Nanobody mutants against a Rha family transcriptional regulator

The target is a Rha family transcriptional regulator, possibly a single domain of it: MKALNKAIKAAGSARALALKLGVSPMTVSYWQSRSSGVVPAERVISIFQITGVTPHELRPDLYPSPSDGVADVKQL

The starting binder is a nanobody, numbered sequentially along its chain: QVQLVESGGGLVQPGGRLRLSCAASGFTSSIVIMQWYRQSPGTERELVAAILIDDGNTDYGDSVKGRFTISRDNAKTTVYLEMNSLKPEDTATYYCSAETPLSTYWGRGTQVTVSS

This is the structural model for those sequences.
């Protein structure tokens, strides 16, 4: 929940985040309301690149260390 | 195994119509959103249309509004993209995507070519 809210704030709005990610605003609204702020694994790096919110913050189950996914953000 | 299988692509003349289908199978988690993206060589993937599976709410890319319609079957396992008034700039590989709460899945794509 906290990480998604940080990402939305950094992007300016949920709509702005959706536009930058290339997804429908319905997708971001779903993450907020029905997914408890959990984003799909495949969106983590893109959200990090757009907002600076780290992979560890977004999906700590996949990126258990604070530096996981940070230094090698060149592949998508 | 999770699968998304697109079909219905092909060669069509400008002004023509096509209907794409995407069949989802093997999902153990609920599919929340299904989507169509497209990509031409040298460009980034572009959202074409999205549908919330449970309530049927839809969204469309600006370039296709009024020409394309996304829908789903009664069983909520297949989505369709009705493409009308096709233009050469609609030429692309069209990809089906499905999102569950934890993951995003992609099909292999189907080619749509709009040319005289």
């Amino acid at each position: 929940m906290k990480a998604l809210n940080k990402a939305i704030k950094a992007a300016g709005s949920a709509r702005a985040l959706a536009l930058k990610l290339g997804v429908s605003p319905m997708t971001v609204s779903y993450w907020q309301s029905r997914s408890s702020g959990v984003v799909p694994a495949e969106r983590v790096i893109s959200i990090f690149q757009i907002t600076g919110v780290t992979p560890h913050e977004l999906r700590p189950d996949l990126y258990p260390s604070p530096s996981d996914g940070v230094a090698d953000v060149k592949q998508l | 195994q999770v699968q998304l299988v697109e079909s219905g692509g092909g060669l069509v003349q400008p002004g023509g119509r096509l209907r794409l289908s995407c069949a989802a199978s093997g999902f153990t988690s609920s599919i929340v959103i299904m989507q169509w993206y497209r990509q031409s060589p040298g460009t980034e993937r572009e959202l074409v249309a999205a549908i919330l599976i449970d309530d049927g709410n839809t969204d469309y890319g600006d370039s296709v509004k009024g020409r394309f319609t996304i829908s789903r079957d009664n069983a909520k396992t297949t989505v369709y993209l009705e493409m009308n008034s096709l233009k050469p700039e609609d030429t692309a590989t069209y990809y089906c995507s499905a999102e569950t709460p934890l993951s995003t899945y992609w099909g292999r794509g189907t080619q749509v070519t709009v040319s005289s």

All structures and outcomes here are computed predictions, not measurements.

Versus the starting design, the P101->Y mutant is predicted to be the weaker binder. The binder's P101, in CDR3, lightly brushes target Y30, S35, V38, V39 and P40. With tyrosine, no reliable complex is predicted. Proline is compact and restrains the backbone, so the replacement may both crowd the site and loosen the loop.

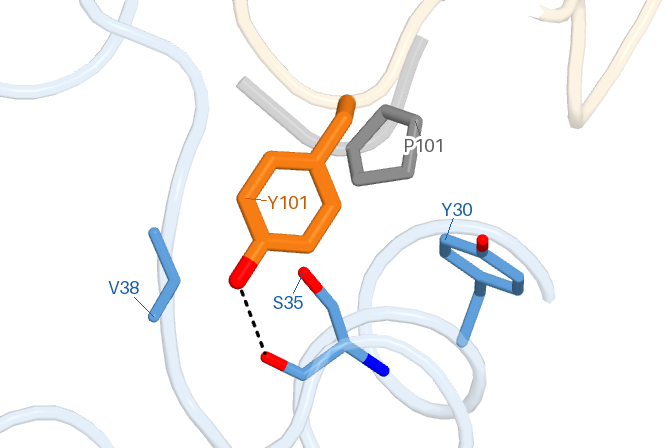
P101->Y with target Y30, S35 and V38, showing the old side chain in gray, the new one in orange and target residues in blue. Dashes in these pictures mark polar contacts in a single prediction; the discussion ignores those that don't recur across predictions.

What L102->D produces, in prediction, is weaker binding. This CDR3 leucine makes a backbone-to-backbone hydrogen bond with target A41. Aspartate could in principle make the same bond, yet the mutant has no well-defined placement on the target. A small charged group may be a poor substitute for hydrophobic bulk here.

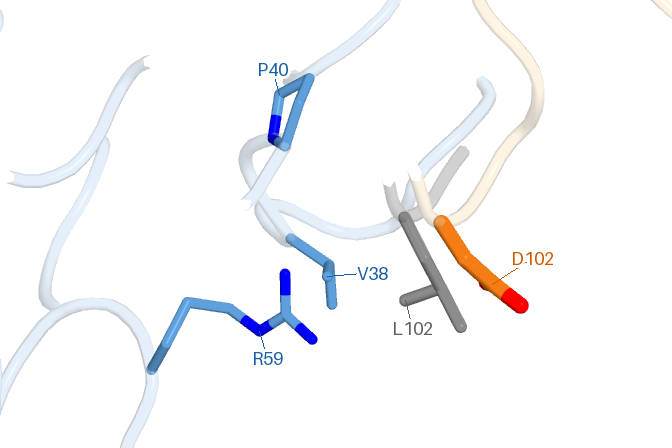
L102->D with target V38, P40 and R59.

The computed binding call for D59->T is a loss. In CDR2, the binder's D59 hydrogen bonds to target S24 and rests against M26. With threonine, the docking becomes uncertain. Its short, branched side chain may neither reach the serine as the carboxylate does nor offer enough surface to compensate.

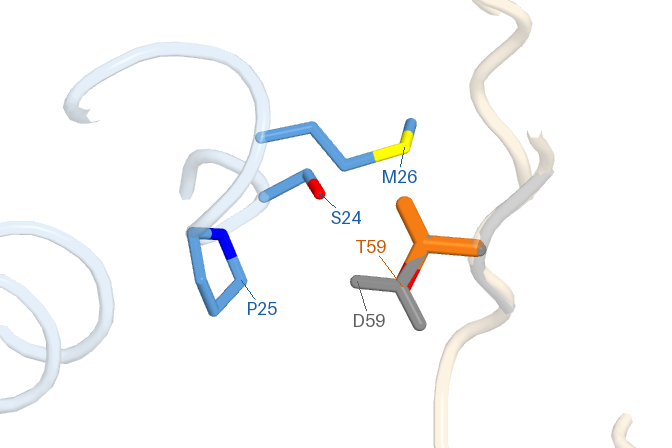
D59->T, laid onto the earlier design's pose, with target S24, P25 and M26.

Against the running best, still the starting design, E99->N is expected to be the weaker binder. The CDR3 glutamate forms a salt bridge with target R43. Asparagine is shorter and neutral, so it cannot supply that charge pairing, which may be why no convincing complex emerges.

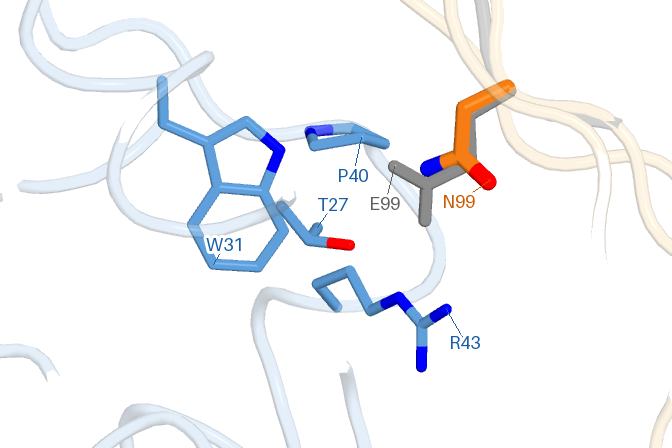
E99->N, laid onto the earlier design's pose, with target T27, W31, P40 and R43.

T58->I leaves predicted binding about where it was. Threonine and isoleucine at this CDR2 position both only graze target M26, so the extra hydrophobicity apparently finds little to work with. The replacement is not kept.

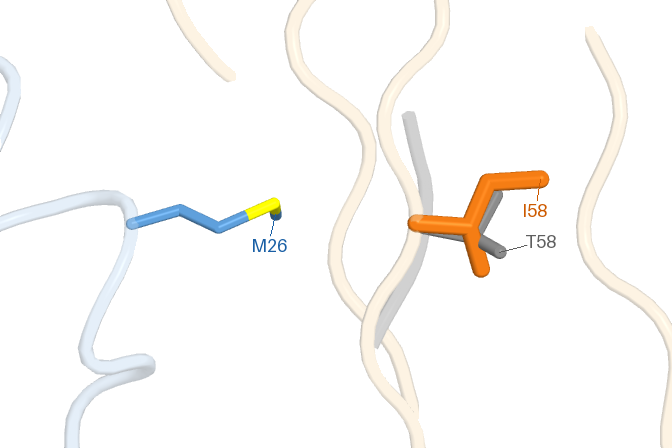
T58->I with target M26.

For E99->H, the binding forecast is a loss. The salt bridge from this CDR3 position to target R43 again gives way to an uncertain binding mode. Histidine can hydrogen bond but, like asparagine, carries no negative charge, suggesting that polarity alone is not enough.

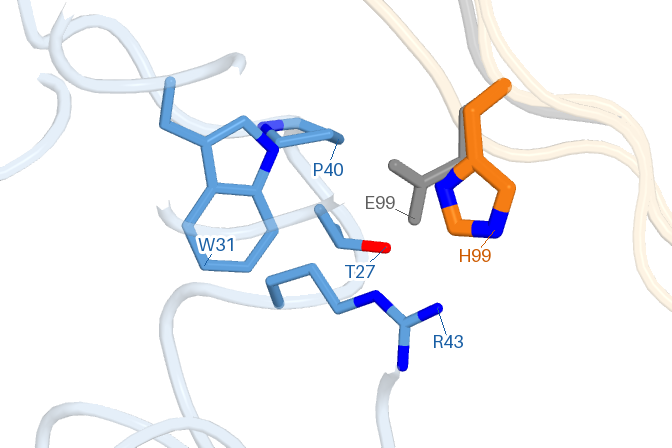
E99->H, laid onto the earlier design's pose, with target T27, W31, P40 and R43.

Versus the running best, L102->W is predicted to be about an equally good binder. That result is doubtful, because the mutant's placement is unreliable and the CDR3 backbone bond to target A41 cannot be confirmed. Tryptophan does fare better than aspartate, tentatively pointing to a preference for large hydrophobic side chains. Leucine stays.

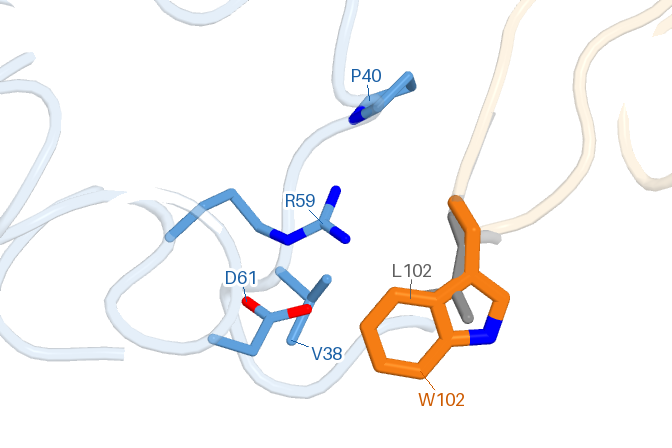
L102->W with target V38, P40, R59 and D61.

What D59->Y yields in the model is essentially unaltered binding. The CDR2 aspartate's hydrogen bond to target S24 disappears, while the tyrosine lies across S24, P25 and M26. Broader packing seems to repay the lost bond, a trade that the smaller threonine presumably cannot make. With no net benefit, aspartate is retained.

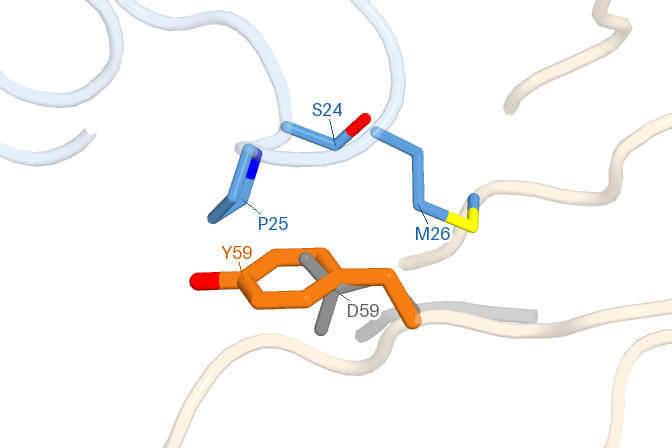
D59->Y with target S24, P25 and M26.

The predicted call for L102->S is a loss. Where leucine holds the CDR3 backbone against target A41, serine leaves the complex poorly defined. Serine is uncharged, so the feature it shares with aspartate, a small polar side chain, looks like the problem.

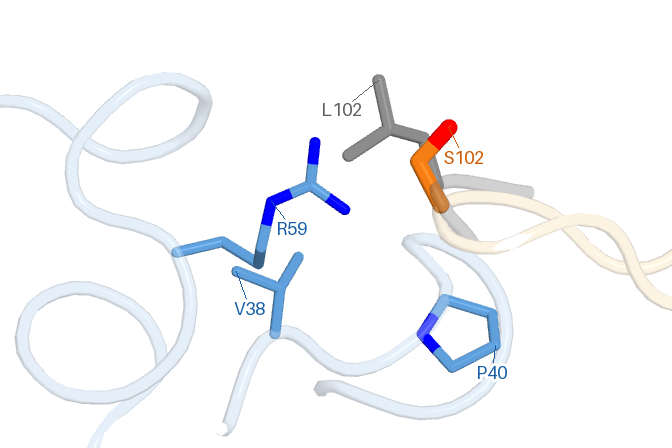
L102->S with target V38, P40 and R59.

Compared with the running best, V32->G is modelled as the stronger binder. The CDR1 valine packs against target Y30, which glycine only skims. However, the neighboring binder residue I33 now packs on Y30, and the binder's E99 gains a hydrogen bond to target W31. Removing the valine may let both loops settle more favorably against this helix. The mutant becomes the running best.

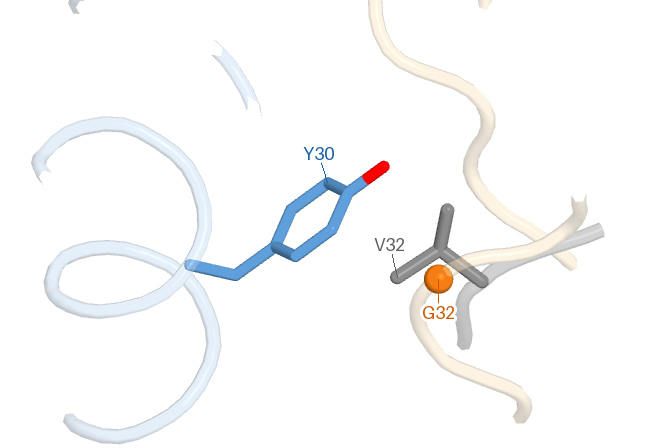
V32->G with target Y30.

On this new background, P101->F is expected to weaken binding. Phenylalanine keeps the CDR3 proline's faint contacts with target Y30, V38, V39 and P40, loses the one with S35, and adds no firm packing. Both aromatic replacements fall short, so tyrosine's hydroxyl is unlikely to be the cause. Proline's size or rigidity is the more plausible requirement.

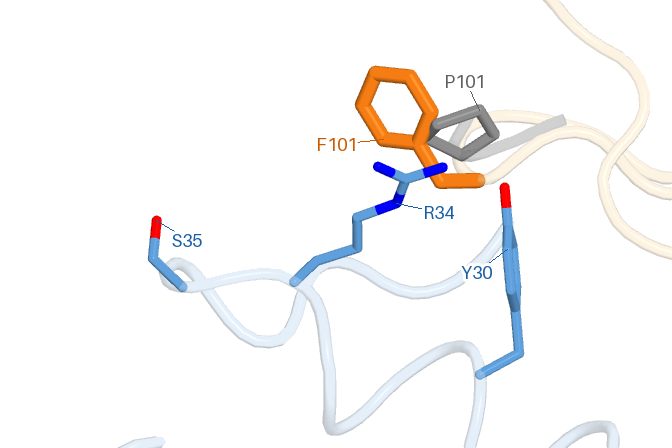
P101->F with target Y30, R34 and S35.

The modelled call for S103->D is no real change, although the interface shifts. The CDR3 serine sits loosely by target P40, A41 and E42, whereas aspartate sits loosely by R34, P40 and A41, perhaps repelled by E42. The binder's Q35 gains a hydrogen bond to target T27, and its E99 gains packing on T27 and Y30. Three binder-to-target links are lost: Y37 to the G22 backbone, E99 to R43, and L102 to the A41 backbone. These changes apparently cancel, and the replacement is dropped.

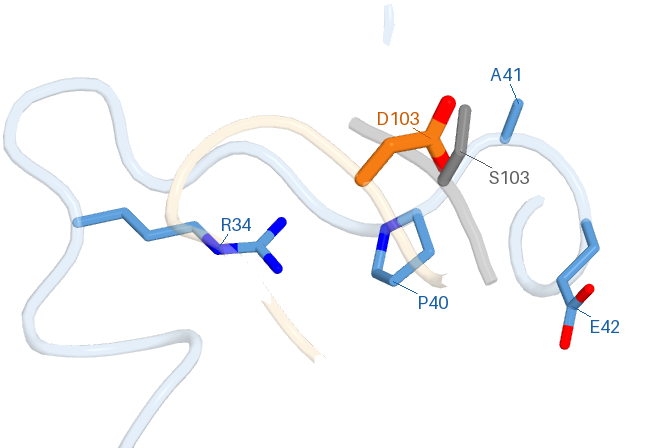
S103->D with target R34, P40, A41 and E42.

Versus the running best, S103->H is predicted to be the stronger binder. Serine's glancing contact with target E42 becomes both a hydrogen bond and packing. Histidine reaches farther and can donate a hydrogen bond to a carboxylate, which plausibly suits this acidic neighbor better than serine or aspartate does. It is carried forward alongside V32->G.

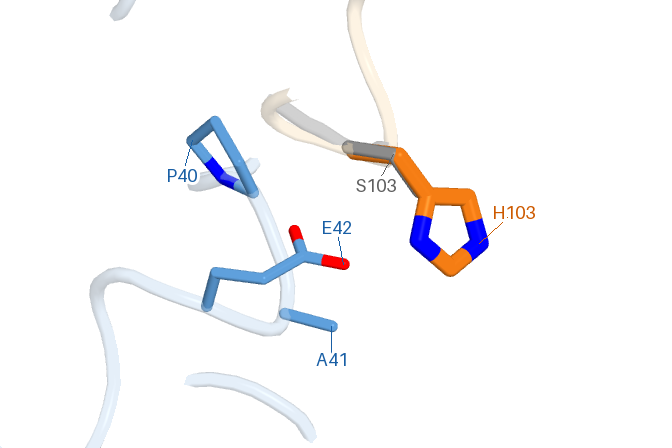
S103->H with target P40, A41 and E42.

What A50->P brings is weaker predicted binding. At this CDR2 position, alanine makes only slight contact with target S24 and M26, while proline packs on both. But the binder's D59 loses its hydrogen bond to S24 and its packing on S24 and M26. Proline seems to gain its contacts at the expense of more useful ones, and it may also strain the binder's backbone.

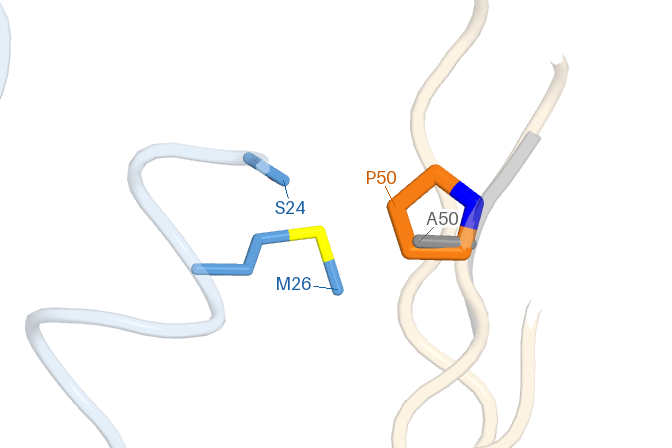
A50->P with target S24 and M26.

The computed verdict on I33->G is a loss. The CDR1 isoleucine packs on target T27 and Y30, and glycine keeps no lasting contact. The binder's E99 picks up packing on T27 but loses its bond to W31. Binder D59 also stops packing on target S24, and binder T104 on target E42. Unlike the adjacent valine, this side chain appears to support the fit across the interface.

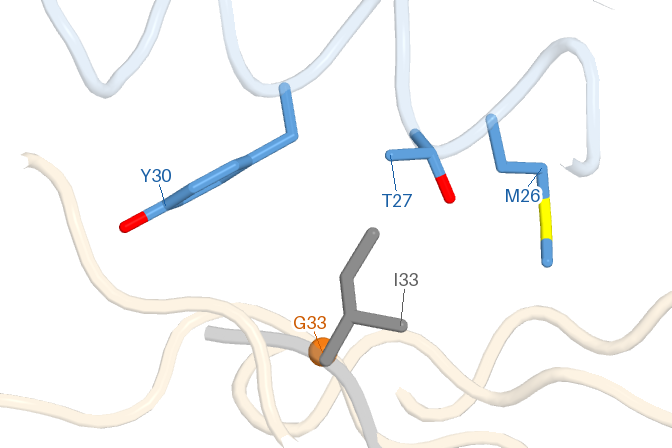
I33->G with target M26, T27 and Y30.

Tried again on the running best, now V32->G/S103->H, L102->S is expected to be a far weaker binder. Leucine and serine make the same backbone hydrogen bonds from CDR3, to target A41 and R59, so those contacts do not explain the drop. The result does agree with the earlier hint that this position needs hydrophobic bulk.

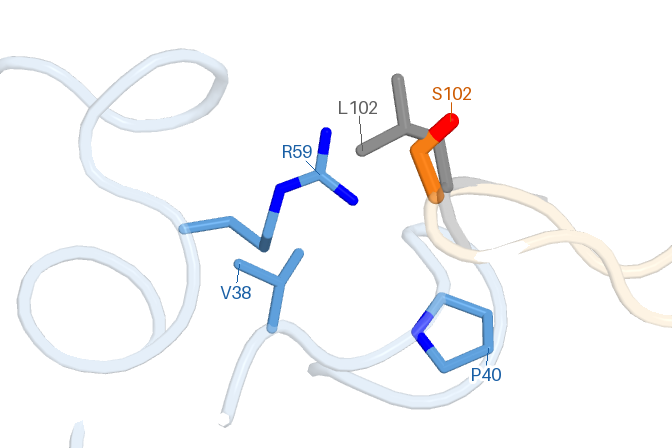
L102->S with target V38, P40 and R59.

E99->L produces much weaker binding in the prediction. By now the CDR3 glutamate both hydrogen bonds to target W31 and pairs with R43. Leucine's side chain can do neither, and no trustworthy complex is obtained. Together with asparagine and histidine, this suggests that an acidic side chain is what suits the site.

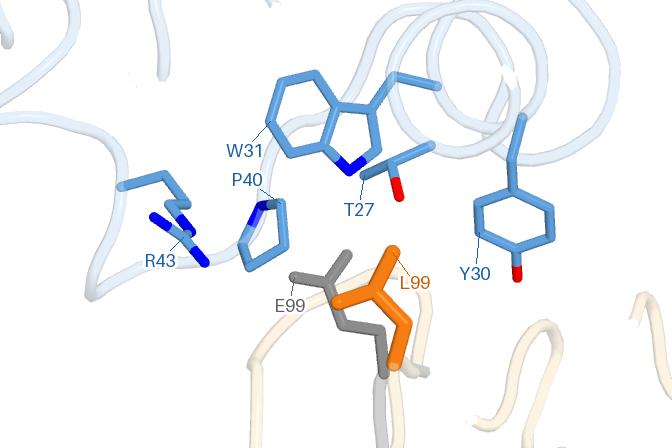
E99->L with target T27, Y30, W31, P40 and R43.

The predicted binding call for T104->L is a gain. Both residues hydrogen bond to target E42 through the CDR3 backbone and pack against it, but leucine also packs on R43. Glutamate and arginine have nonpolar stretches behind their charged tips, and the longer leucine probably covers more of that surface. The replacement is kept.

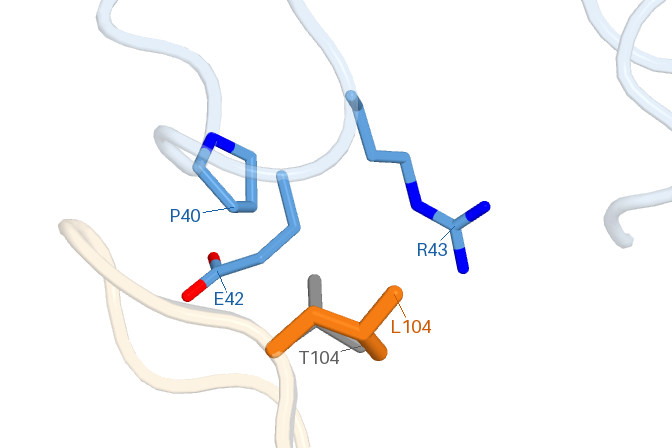
T104->L with target P40, E42 and R43.

The best design overall is V32->G/S103->H/T104->L, with a confidently modelled interface and much stronger predicted binding than the start: QVQLVESGGGLVQPGGRLRLSCAASGFTSSIGIMQWYRQSPGTERELVAAILIDDGNTDYGDSVKGRFTISRDNAKTTVYLEMNSLKPEDTATYYCSAETPLHLYWGRGTQVTVSS

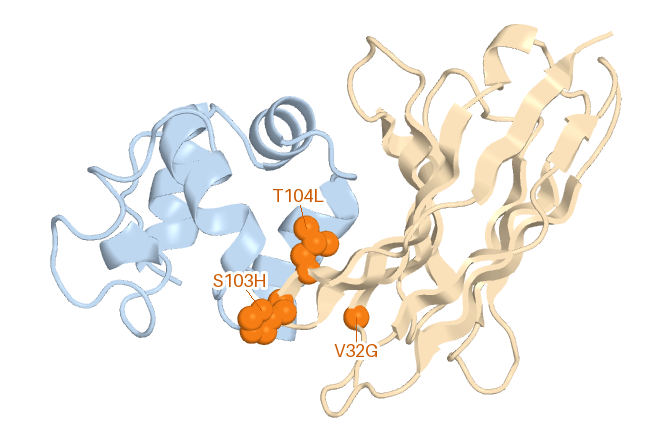
The whole final complex, with the target in pale blue, the binder in pale orange and side chains that differ from the start as orange spheres.

Against this target, the predictions favor a CDR3 that lies along target P40 to R43. Binder position 99 prefers glutamate, which pairs with R43 and bonds to W31. Position 101 prefers proline to an aromatic ring. Position 102 bonds through its backbone to A41 and R59, yet does best with a large hydrophobic side chain, most reliably leucine. Histidine at 103 engages E42, and leucine at 104 covers E42 and R43.

On the helix bearing target T27 and Y30, the predictions favor isoleucine at binder position 33, with glycine beside it at 32. Target S24 and M26 are well served by the binder's D59, with tyrosine a roughly equal alternative. Binder Y37 bonds to the target's G22 backbone, L47 packs on V23 and S24, L52 packs on M26, and D54 pairs with R34, though these four binder positions remain untested.

The predictions disfavor removing the acid at binder position 99, aromatics at 101, small polar residues at 102, threonine at 59, proline at 50 and glycine at 33.